Minibinder variants against ribulose-phosphate 3-epimerase

Ribulose-phosphate 3-epimerase is an enzyme of the pentose phosphate pathway. The site on this target consists largely of loops, with a hydrophobic patch and several prolines, bordered by helices that present glutamates. The binder is a helical protein of 67 residues that meets the site with its first two helices. Every structure and outcome here reflects a computed picture of the interface rather than an experiment.

Target sequence: MKYVIAPSILSADFTQLGKDIKETEEGGAAYLHFDVMDGMFVPNISFGIPVMKSIRKATHQVMDAHLMVQDPIRYVKAFKEAGADLITVHLEACPDVRKTLTEIKDLGIMAGLSICPETPVEEIREYLEYVDMILIMSVHPGAGGQKFMEESLDRIRETRKMIEESGKEIDIQVDGGVKLENARKILDAGANILVAGSAVFGDNIVENTRKFVEIFRDYE

Starting binder: MTYAEFRFKIMTNSYIRRLRDPRLSPEKKRELAENARRYAEKVRREHGSTPLYRELRRQFAEALRRF

A model of the two together, with the target as the first chain:
Amino acid sequence: MKYVIAPSILSADFTQLGKDIKETEEGGAAYLHFDVMDGMFVPNISFGIPVMKSIRKATHQVMDAHLMVQDPIRYVKAFKEAGADLITVHLEACPDVRKTLTEIKDLGIMAGLSICPETPVEEIREYLEYVDMILIMSVHPGAGGQKFMEESLDRIRETRKMIEESGKEIDIQVDGGVKLENARKILDAGANILVAGSAVFGDNIVENTRKFVEIFRDYE
Amino acid sequence: MTYAEFRFKIMTNSYIRRLRDPRLSPEKKRELAENARRYAEKVRREHGSTPLYRELRRQFAEALRRF
């Protein structure tokens, strides 16, 4: 199982975004987590296609698009063309979840499915054949400054068990309140891709990123 | 609108849309309706009653009546 830190650029310094991104890559982050918020699925607006096109040139990292967007099928082709390597959609935002996931896969890129804390894990079972990754939100999406919700550990365990029972090879990503202090608990529960914002960005991006990578050596 | 009300609106619309999906089997719709009822009861216990919550609960109850 491959273990990955995915720095969330929502926490980057946008006046020096290219520099911040290069430092995450130097620190060993294989993914770059790109949080898209539309003001409809969540009450905030972040960034989208023009920003992804611009930063695509600055990195070879997996471009990990997290669409907190109502009816996201409208944008999956545009995000693929902008440079997304992985597009994750929320179950709760899709009028037709299966069609949306299938369209992402048909574009030749990885598909992810996320559930919010309010949604029972069992609801993803019917979609496991259409995804490469499940994203378990460990905070409610679109609101900053939230702490990791401890009940997410059981949701991660339940998700890993479901994936193992299916016989499929599917990653589990966790987003929300991830820090060095809780990373091992999250990995022990069965996640293998950790999204981190302020725990990576700021002073010492390279070293902060490396500290997560060091933890992963115990699991590889 | 509060963040909690925003979440309730999004979740309610999601459940209603899925309960109306003709491709789901009757068994899957019953499971979904049970999940929706548990969620609605949790929200009722944890949050107050505003015009938005009352209207969304009414729509939700109407959609669930068949299950």

Each variant is made from, and compared with, the best design so far, called the parent. Substitutions are always in the binder.

R7Y, in helix 1, is predicted to stabilize the complex. The arginine forms a salt bridge with target E118 and rests on P141. The tyrosine keeps E118 as a hydrogen-bond partner and lies against it and target C116 and H140, suggesting that a ring with a polar tip suits this spot better than a positive charge. Binder K42 also picks up a salt bridge to target E118. R7Y is carried forward.

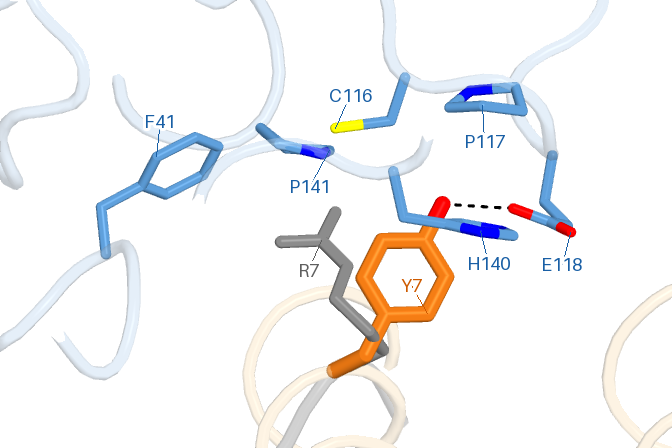
R7Y near target C116, E118, H140 and P141, with the old side chain gray, the new one orange and target residues blue. Only one of the repeated predictions is pictured each time, with dashes for its possible hydrogen bonds; a bond that most other predictions lack is treated as absent in the text.

N35H, in helix 2, ranks higher. The histidine stays against target P120 but gives up the asparagine's hydrogen bond to E123, and binder K28 loses its salt bridge to target E126. In exchange, binder M11 reaches target T119, while binder Y15 meets target P120 and hydrogen-bonds to the E118 backbone. A closer fit along this loop may outweigh the lost polar contacts. This variant becomes the parent.

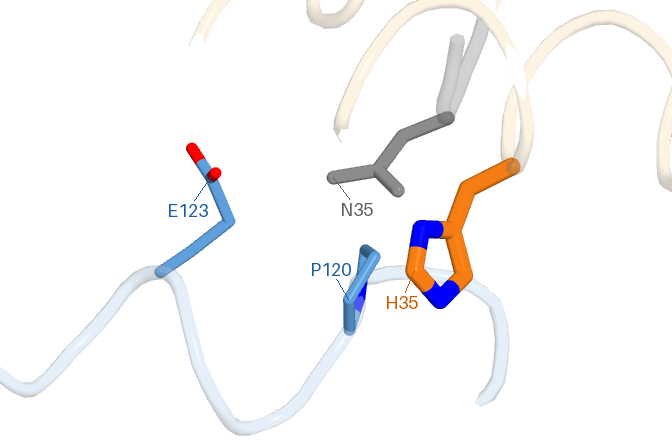
N35H beside target P120 and E123.

Y15G with R17K, both in helix 1, gives a predicted loss. Glycine removes the tyrosine's contacts with target E118 and P120. The lysine only grazes target P95, whereas the arginine lies against it and hydrogen-bonds to the backbone of E92 and C94. Glycine also tends to weaken helices, but either substitution could be responsible.

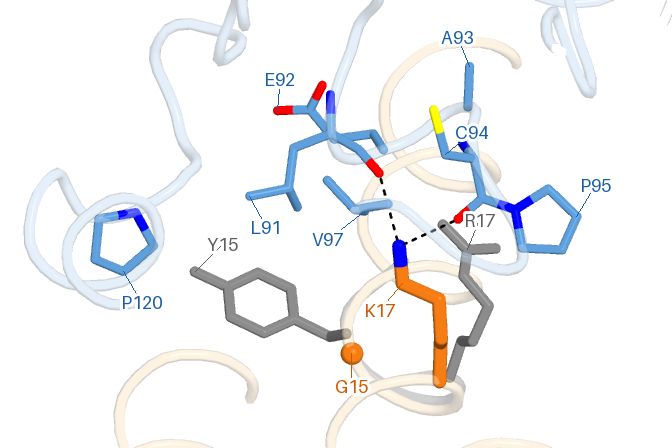
Y15G and R17K with target E92, C94, P95 and P120.

Y39F, in helix 2, ranks lower than the parent. Both rings sit against target E118, but without the hydroxyl, binder Y15 leaves target P120 and binder R18 trades polar contacts with target E126 and Y127 for contact with L91. The hydroxyl may help indirectly, by influencing how the binder sits.

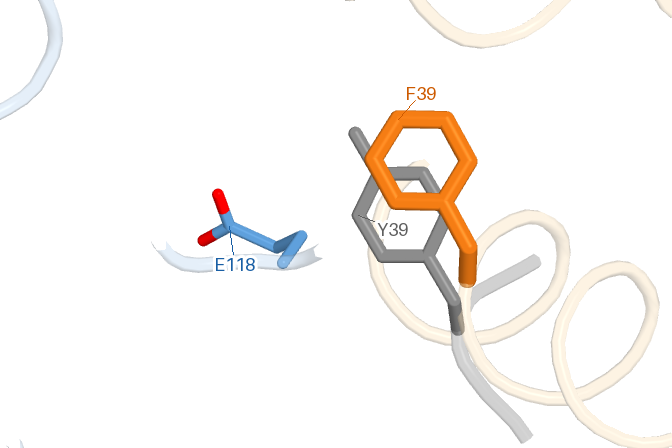
Y39F next to target E118.

I10V, in helix 1, is predicted to destabilize the complex. Valine still touches target F41 but is a carbon smaller and probably covers the ring less well. Contacts shift elsewhere too: binder M11 and Y15 lose interactions with the target's E118–P120 stretch, and new ones, including a hydrogen bond from binder S14 to the target E92 backbone, apparently do not compensate.

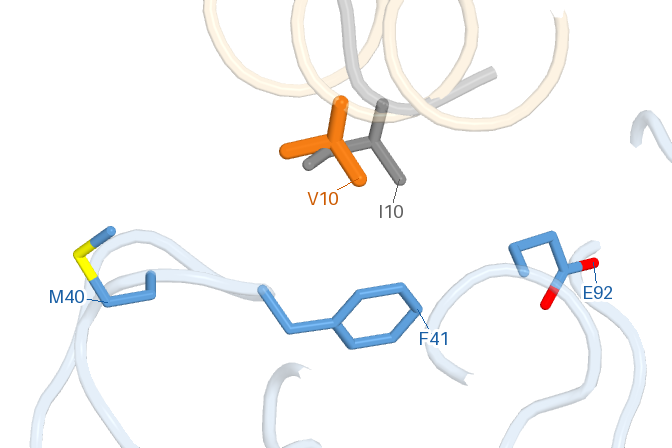
I10V with target M40, F41 and E92.

Y3L, near the start of helix 1, brings a predicted loss. The tyrosine lies against target P43 and H140 and hydrogen-bonds to the P141 backbone. Leucine touches target P43 and A143 but has no hydroxyl to offer. Binder Y7 takes over the bond and loses its packing against target C116 and E118, which suggests that one tyrosine cannot fill both roles.

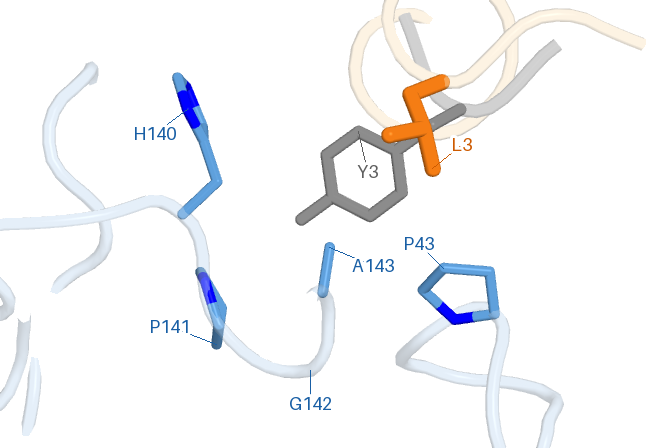
Y3L among target P43, H140, P141 and A143.

I10W in helix 1, together with Y39R in helix 2, ranks far lower. In the parent these positions contact target F41 and E118, respectively. The variant cannot be placed reliably on the target, so there are no new contacts to interpret. Crowding by tryptophan and loss of the ring at position 39 are both plausible causes.

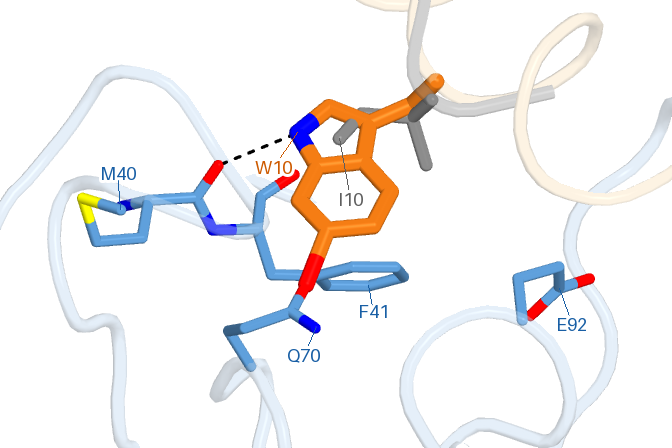
I10W with target M40, F41, Q70 and E92.

K42G, in helix 2, is predicted to destabilize the complex. The lysine only brushes target E118, and glycine makes no lasting contact. Binder M11 and Y15 also lose contacts along the target's E118–P120 stretch. A more flexible helix or the removal of a positive charge near the glutamate could account for this.

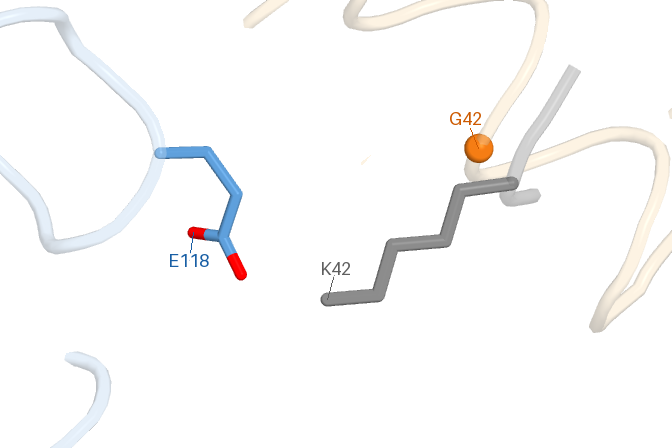
K42G near target E118.

K28R in helix 2, paired with L52V in helix 3, gives a predicted gain. The parent's lysine has no persistent target contact, while the arginine lies along target E122 and forms a salt bridge with E123. Binder R17 adds contact with target C94. Position 52 stays off the interface, so K28R is the easier change to rationalize, but neither is tested alone. Both are carried forward.

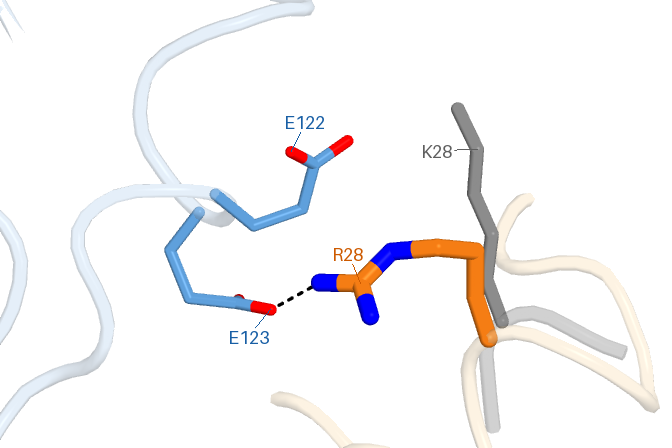
K28R beside target E122 and E123.

L32Y, in helix 2, ranks lower. Tyrosine touches target P120 and E123 just as leucine does, so its extra bulk finds no new partner. Binder H35 gains a hydrogen bond to the target E118 backbone, while binder Y15 and R17 lose packing on target P120 and C94. The ring may fit less comfortably, though the contacts leave the cause unclear.

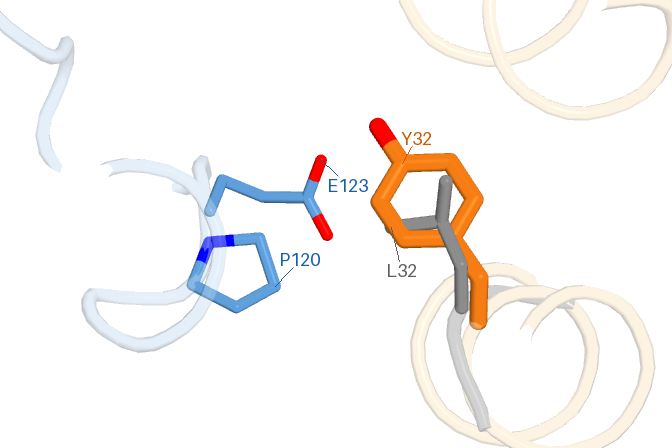
L32Y with target P120 and E123.

F6W, in helix 1, leaves predicted stability about unchanged. Phenylalanine covers the target loop from M40 to P43. Tryptophan adds hydrogen bonds to the backbone of target M40 and F41 but gives up packing against F41, in what looks like an even trade. The parent keeps F6.

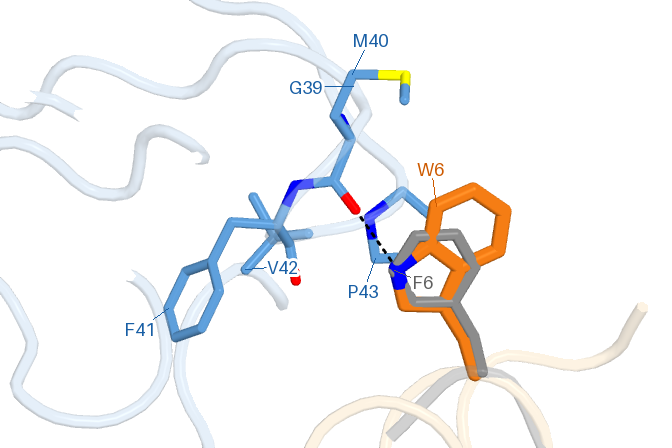
F6W along the target loop from G39 to P43.

A36Y, in helix 2, is predicted to stabilize the complex. Neither residue makes a sustained contact with the target, and binder Y15 and L32 both lose contact with target P120, as binder R17 does with target C94. The contacts do not explain the gain, which might arise within the binder itself. A36Y joins the parent.

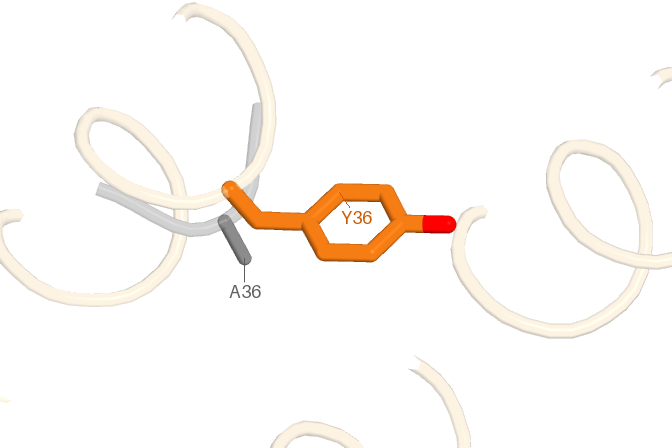
A36Y, with no target residue near enough to be drawn.

R18Y, in helix 1, produces a predicted loss. The arginine forms salt bridges with target E123 and E126, whereas tyrosine merely rests against E123. Binder R28 and L32 also lose packing on target E122 and E123. This acidic patch appears to favor a positive charge over a neutral ring.

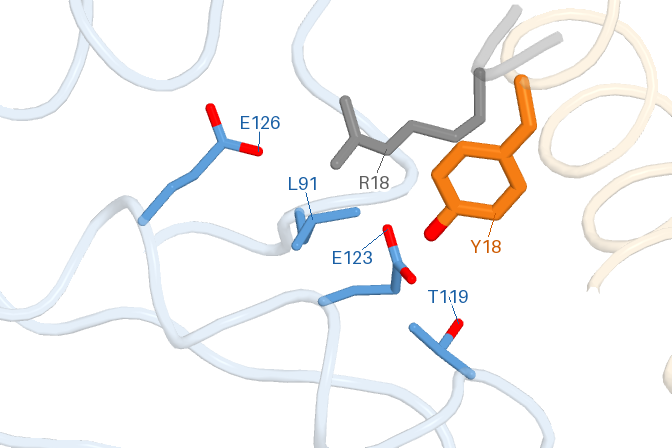
R18Y near target L91, T119, E123 and E126.

Y7R, which restores the starting residue in helix 1, ranks far lower. Arginine recovers the salt bridge with target E118 and still touches P141, but loses the tyrosine's contacts with C116 and H140. As the opposite substitution suggests, charge pairing seems a poor replacement for a ring fitted between these loops.

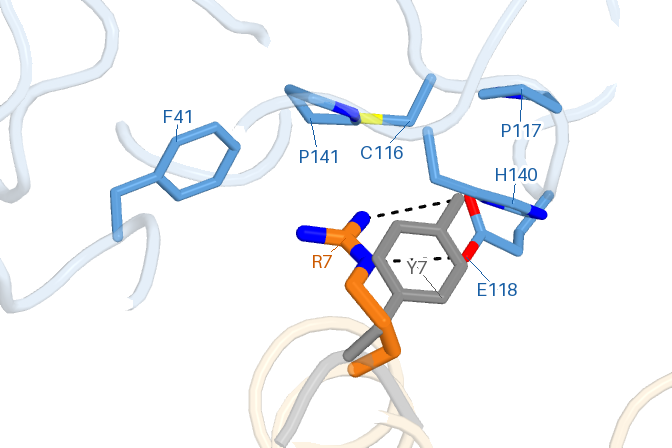
Y7R with target C116, E118, H140 and P141.

Y7K is predicted to destabilize the complex greatly. No reliable binding arrangement emerges, so the lysine's contacts cannot be compared with those the tyrosine makes to target C116, E118, H140 and P141. The result is consistent with a need for tyrosine's shape that neither flexible, positive side chain meets.

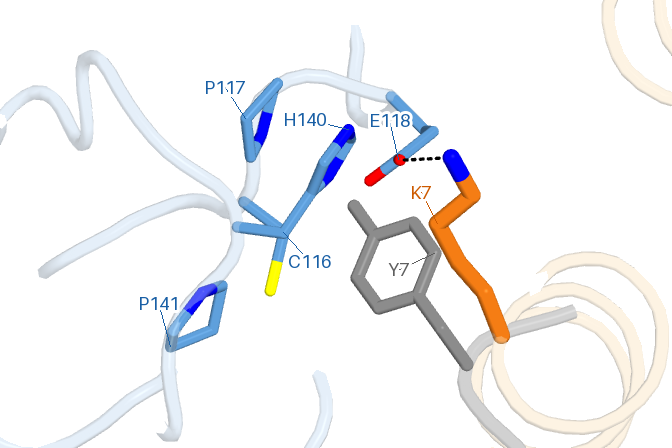
Y7K near target C116, E118, H140 and P141.

The best design overall carries R7Y, K28R, N35H, A36Y and L52V. It ranks far higher than the starting binder, and its interface is predicted with confidence.

Final binder: MTYAEFYFKIMTNSYIRRLRDPRLSPERKRELAEHYRRYAEKVRREHGSTPVYRELRRQFAEALRRF

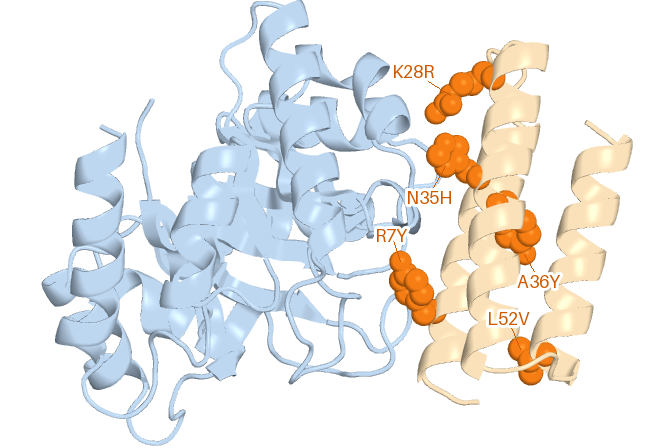
The whole final complex, with the target pale blue, the binder pale orange and side chains that differ from the start as orange spheres.

Against this target, the predictions favor an aromatic and hydrophobic face early in helix 1. The clearest preference is for tyrosine at binder position 7, between the target's E118 and H140 loops. Alongside it they favor tyrosine at 3 to reach the target P141 backbone, phenylalanine or tryptophan at 6 for the target's M40–P43 loop, and isoleucine at 10 against target F41. Arginine suits binder position 18, facing target E123 and E126, and probably 17 and 28, although those are tested only in paired substitutions. Helix 2 does best with leucine at 32, histidine at 35, tyrosine at 36 and 39, and lysine at 42. The predictions argue against arginine or lysine at 7 despite the nearby glutamate, smaller side chains at 3 and 10, tyrosine at 18 or 32, removing the hydroxyl at 39, and placing glycine in the helices that face the target.